# Antibody Fv variants against a Flavobacterium plasmid stabilization system protein

Target sequence: MRAKVKFALHVKQDIKQATTWYNQAQKGLGTRFFKNIKEEINFIANQPECFQIRYETIHVAVIKIFPYTIHYQFLKSENTIIILGVFHTSIHPEKWTKRL

Starting Fv, heavy and light chains: VH: QVQLVQSGAEVKKPGSSVKVSCKASGGTISTDDINWVRQAPGQGLEWMGGIDVLLRRINYAQKFQGRVTITADKSTSTAYMELSSLRSEDTAVYYCARADYVISNLGYYFGVWGQGTTVTVSS VL: QSVLTQPPSASGTPGQRVTISCSGSSSDIGKLGFNWYQQLPGTAPKLLIYDNNKRASGVPDRFSGSKSGTSASLAISGLQSEDEADYYCAAEDFSIESYVFGGGIKLTVL

The target is a plasmid stabilization system protein from Flavobacterium. Its site spans strand residues Lys4 to Phe7, Leu75 and Ile82, nearby Glu78, and a helical surface carrying Lys12, Gln13, Lys16, Phe34, Lys38 and Ile41. The heavy chain covers the strands and reaches the helices with CDR-H3, while the light chain sits around target Lys12 and Lys16.

All structures here are computed, and every effect on binding is an estimate that no experiment has checked. Numbering is sequential along each chain. Each variant is built on and compared with the working design, the best so far.

## 1. Light F94V and light E97N

This pair is predicted to bind worse. In CDR-L3, light Phe94 rests against target Lys12, Gln13 and Lys16, while light Glu97 only grazes target Leu9. The variant yields no reliable bound structure, so its contacts are unknown and neither replacement can be singled out.

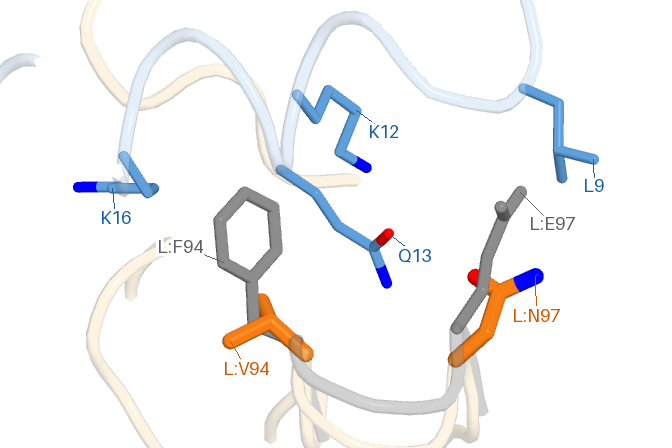
Light F94V and E97N beside target Leu9, Lys12, Gln13 and Lys16, with old side chains gray, new ones orange and target residues blue. These views use one predicted model apiece and draw its polar contacts as dashes; the discussion ignores those that don't recur across predictions.

## 2. Heavy I103E and light E97W

Predicted affinity falls. Heavy Ile103 in CDR-H3 lies against target Val5, Ile41 and Asn42, a largely nonpolar patch where a carboxylate would probably be costly to bury. That remains an inference, since the variant's placement is uncertain and light Glu97 changes too.

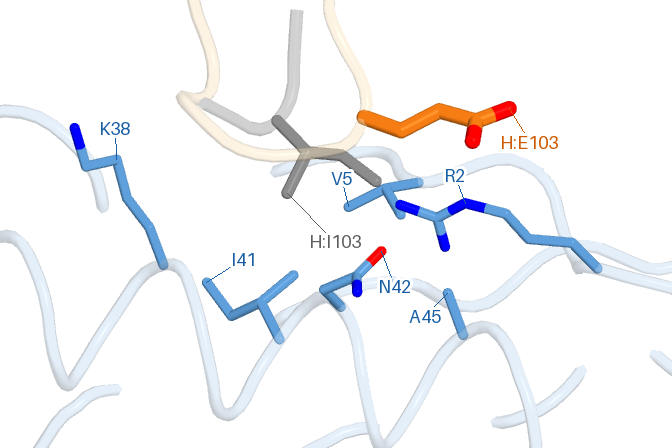
Heavy I103E among target residues including Val5, Ile41 and Asn42.

## 3. Heavy L55Y and light F94L

The variant ranks far lower. Heavy Leu55 in CDR-H2 contacts target Ile82, and tyrosine may be too bulky there. Light position 94 also loses the ring that lies along target Lys12, Gln13 and Lys16. With no dependable model of the complex, the cause stays open.

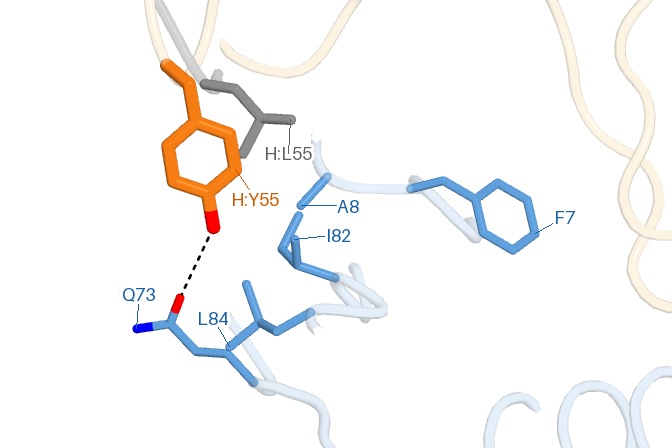
Heavy L55Y near target Phe7, Ala8, Gln73, Ile82 and Leu84.

## 4. Heavy L54E

This replacement is expected to hurt. Heavy Leu54 in CDR-H2 nestles against target Lys6, Leu75 and Ile82. Glutamate could in principle pair with the lysine, but it is a poor partner for the hydrophobic side chains. Lost nonpolar contact is the likely cost, although the new geometry is unresolved.

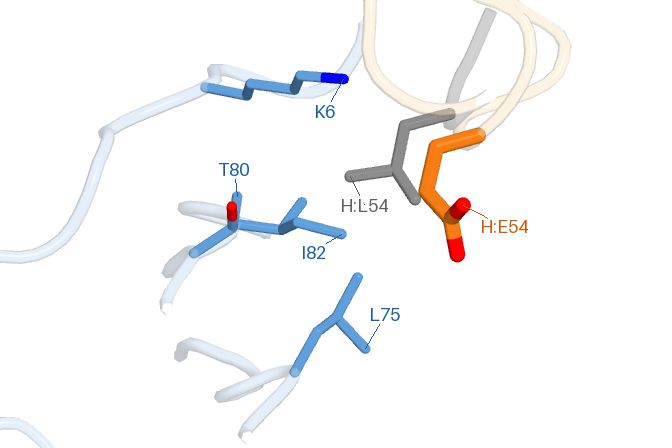
Heavy L54E with target Lys6, Leu75, Thr80 and Ile82.

## 5. Light E97W

On its own, E97W ranks lower, so it may account for some of the decline in variant 2. Light Glu97 makes only glancing contact with target Leu9, and the tryptophan variant cannot be placed reliably, so the contacts do not explain the result. The starting Fv remains the working design.

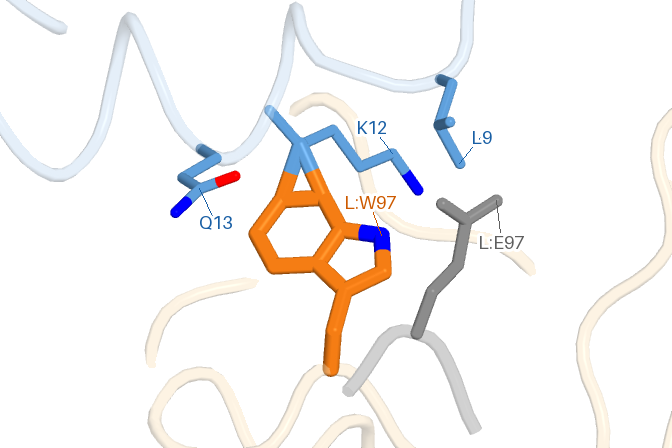
Light E97W near target Leu9, Lys12 and Gln13.

## 6. Heavy Y101L

Predicted affinity rises, and Y101L enters the working design. In CDR-H3, heavy Tyr101 lies against target Phe7 and Lys12, whereas leucine meets target Val5 and Phe7. The smaller aliphatic side chain appears to fit this hydrophobic stretch of strand better.

Other contacts shift too. Heavy Leu55 gains target Lys6, and heavy Leu106 trades target Ile15 for Ile41. Heavy Leu54 no longer packs against target Ile82, nor light Phe94 against target Gln13.

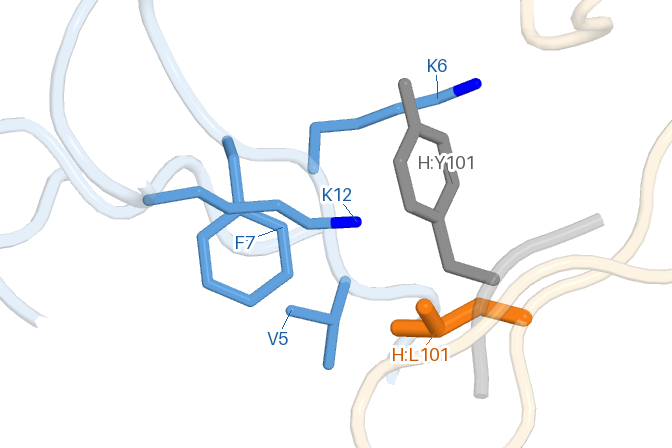
Heavy Y101L with target Val5, Lys6, Phe7 and Lys12.

## 7. Heavy L101W and heavy L106D

The pair is predicted to bind far worse. Heavy Trp101 leaves target Val5 and touches Phe7 and Lys12, as tyrosine does. Heavy Leu106 sits among target Phe7, Phe34, Lys38 and Ile41 and makes a backbone hydrogen bond to Lys12, but aspartate holds no stable contact.

Elsewhere, heavy Asp33 gains a salt bridge to target Lys6, and heavy Leu55 loses target Ile82. Vacating the hydrophobic pocket plausibly costs much, though neither replacement is tested alone.

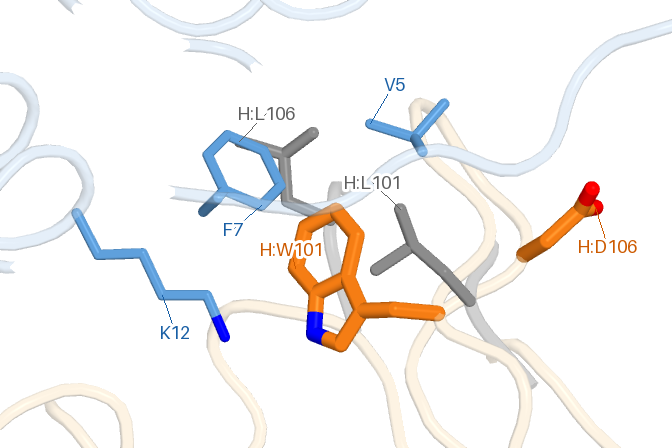
Heavy L101W and L106D near target Val5, Phe7 and Lys12, with the old binder laid onto the new pose.

## 8. Light F94V

Predicted affinity is about unchanged, and the working design keeps phenylalanine. Light Val94 retains the backbone hydrogen bond to target Gln13 but gives up packing against Lys12 and Lys16. The ring therefore seems to add little in this setting.

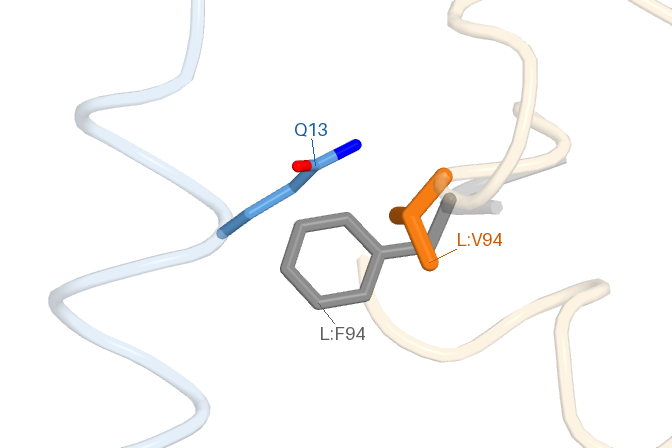
Light F94V beside target Gln13, with the old binder superimposed on the new pose.

## 9. Heavy Y108D

The variant ranks about level and is not retained. Heavy Tyr108 in CDR-H3 brushes target Val5, Phe7 and Lys12, and aspartate brushes only Lys12. Such marginal contact probably explains why a large chemical change is tolerated.

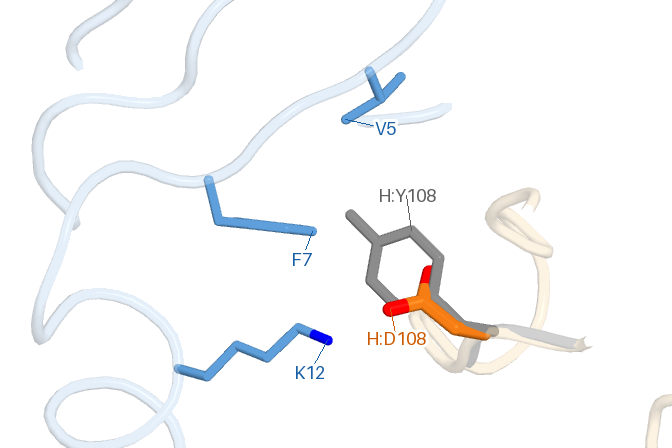
Heavy Y108D near target Val5, Phe7 and Lys12.

## 10. Heavy D32W

This replacement is expected neither to help nor to hurt, and aspartate stays. Heavy Asp32 in CDR-H1 forms a salt bridge with target Lys4, while tryptophan merely skims Lys4 and Lys6. The bridge appears dispensable, perhaps because water solvates the separated charges nearly as well.

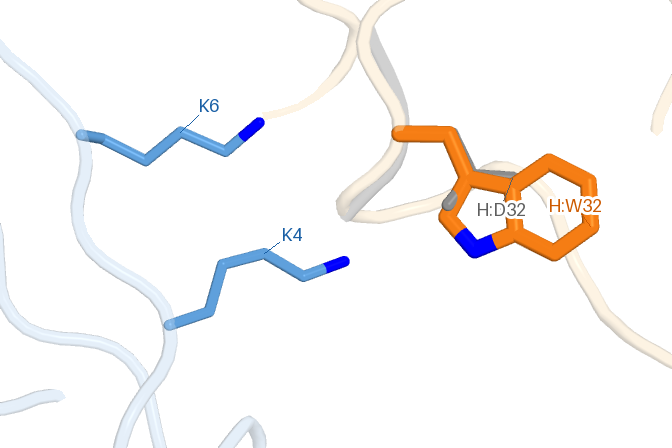
Heavy D32W beside target Lys4 and Lys6.

## 11. Heavy S104P and light F94V

Together these rank lower. Heavy position 104 in CDR-H3 has only slight contact with target Lys38 as either serine or proline, and heavy Asn105 gains a hydrogen bond to that lysine. Light Val94 keeps target Lys16 but loses Lys12 and the backbone bond to Gln13.

Since F94V alone is neutral on this working design, the cost likely comes from proline or from the combination. Proline restricts the backbone and could alter the loop's shape.

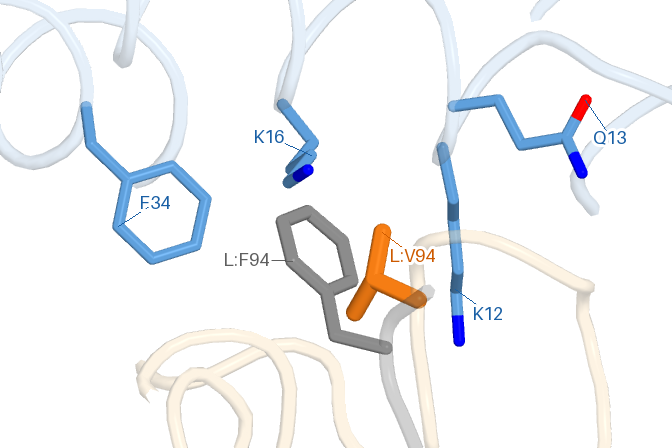
Light F94V with target Lys12, Gln13, Lys16 and Phe34.

## 12. Light S95E

Predicted binding holds about steady, so serine stays. In CDR-L3, light Ser95 makes a backbone hydrogen bond to target Gln13, whereas glutamate forms a salt bridge with target Lys16. The exchange seems roughly even.

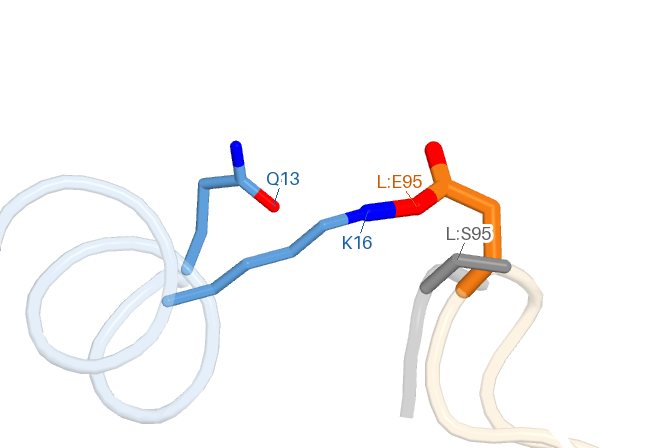
Light S95E near target Gln13 and Lys16.

## 13. Light K31F

This variant is predicted to bind better and becomes the working design. Before the replacement, light Lys31 in CDR-L1 leans on target Phe34. Phenylalanine keeps that contact and adds target Lys16 and Thr19, although heavy Ile103 loses target Arg2. The ring probably covers the helical surface more fully, and removing a positive charge near Lys16 may also ease repulsion.

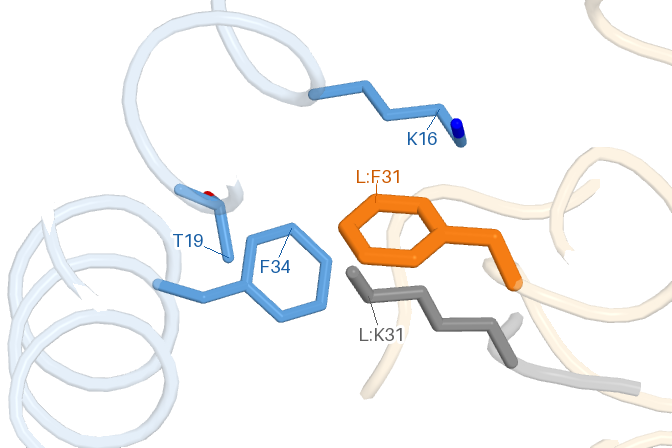
Light K31F with target Lys16, Thr19 and Phe34.

## 14. Heavy L54N

Predicted affinity falls. Heavy Leu54 now packs against target Lys6, Leu75 and Thr80, and asparagine exchanges all of this for a hydrogen bond to target Glu78. Heavy Ile103 also regains target Arg2. Read alongside L54E, the result suggests that position 54 needs nonpolar bulk, which neither a charged nor a neutral polar group supplies.

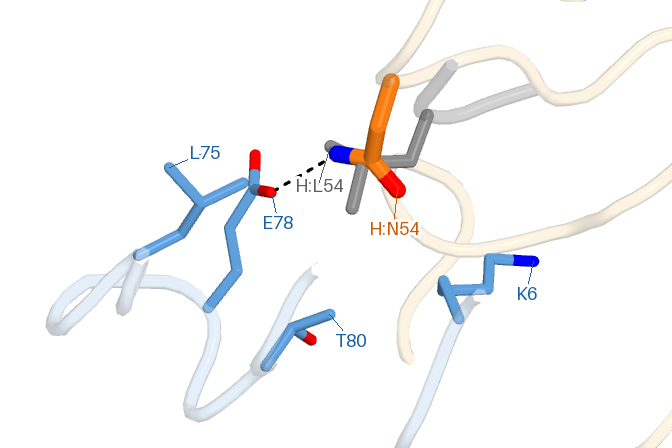
Heavy L54N among target Lys6, Leu75, Glu78 and Thr80.

## 15. Light L32F and light F94V

The pair is expected to help, and both replacements are carried forward. In CDR-L1, light Leu32 contacts target Lys12, and phenylalanine reaches target Phe34 as well. Light Val94 preserves the packing against target Lys12, Gln13 and Lys16, along with the backbone bond to Gln13.

New hydrogen bonds join light Ser27 to target Lys16, the light Ser95 backbone to target Gln13, and light Glu97 to the backbone of target His10. The added aromatic contact is a plausible source of the gain, but L32F is never tested alone, so credit belongs to the pair.

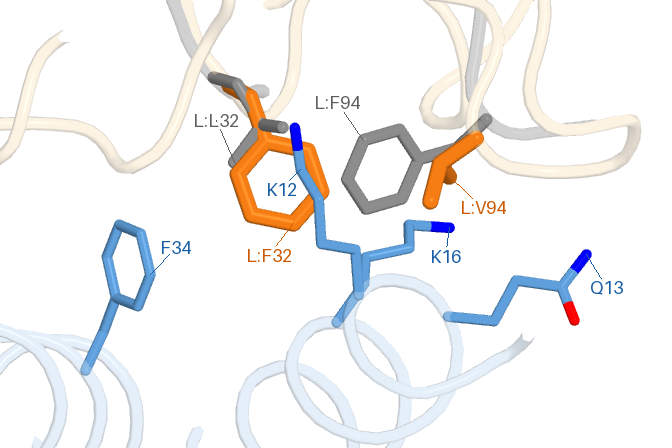
Light L32F and F94V beside target Lys12, Gln13, Lys16 and Phe34.

## 16. Light S95L

The ranking is essentially unchanged, and serine stays. Light Leu95 keeps the hydrogen bond to target Gln13, as a bond made through the backbone allows. Light Ser27 loses its hydrogen bond to target Lys16 with no evident penalty.

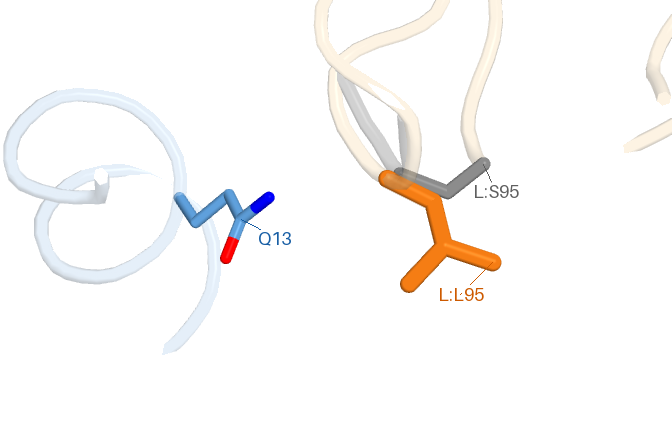
Light S95L beside target Gln13.

## The final design

The best design is variant 15, which carries heavy Y101L and light K31F, L32F and F94V. It ranks far higher than the start, and its interface is predicted with confidence.

Final Fv: VH: QVQLVQSGAEVKKPGSSVKVSCKASGGTISTDDINWVRQAPGQGLEWMGGIDVLLRRINYAQKFQGRVTITADKSTSTAYMELSSLRSEDTAVYYCARADLVISNLGYYFGVWGQGTTVTVSS VL: QSVLTQPPSASGTPGQRVTISCSGSSSDIGFFGFNWYQQLPGTAPKLLIYDNNKRASGVPDRFSGSKSGTSASLAISGLQSEDEADYYCAAEDVSIESYVFGGGIKLTVL

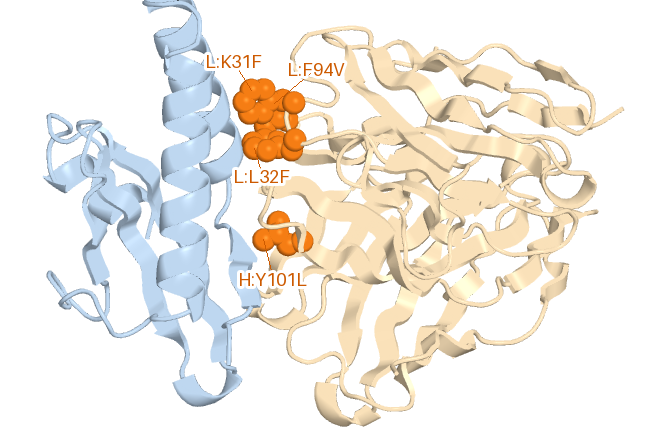
The whole final complex, with the target pale blue, the binder pale orange and the side chains that differ from the start as orange spheres.

## What this target wants from a binder

The predictions favor aliphatic side chains at the heavy-chain core. Heavy Leu101 covers target Val5 and Phe7, and heavy Leu54 covers target Lys6 and Leu75, each supported by single replacements. Heavy Leu55 on target Ile82, heavy Ile103 on target Val5, and heavy Leu106 among target Phe7, Phe34 and Ile41 also look worth keeping, on the weaker evidence of paired replacements. On the helices, the models favor aromatic rings at light 31 and 32 around target Phe34, the latter together with valine at light 94.

Acidic residues meet the surrounding lysines: heavy Asp52 pairs with target Lys6, light Asp28 with target Lys16, and light Glu92 with target Lys12. These are never varied, and losing a salt bridge at heavy 32 or adding one at light 95 barely moves the ranking. Heavy 108 is similarly tolerant.

The predictions argue against charged or polar groups at the hydrophobic contacts, large aromatics at heavy 101 and tryptophan at light 97. Less firmly, they disfavor tyrosine at heavy 55 and proline at heavy 104. Although this site is rich in lysine, the predicted gains come with better-fitting nonpolar side chains rather than added negative charge.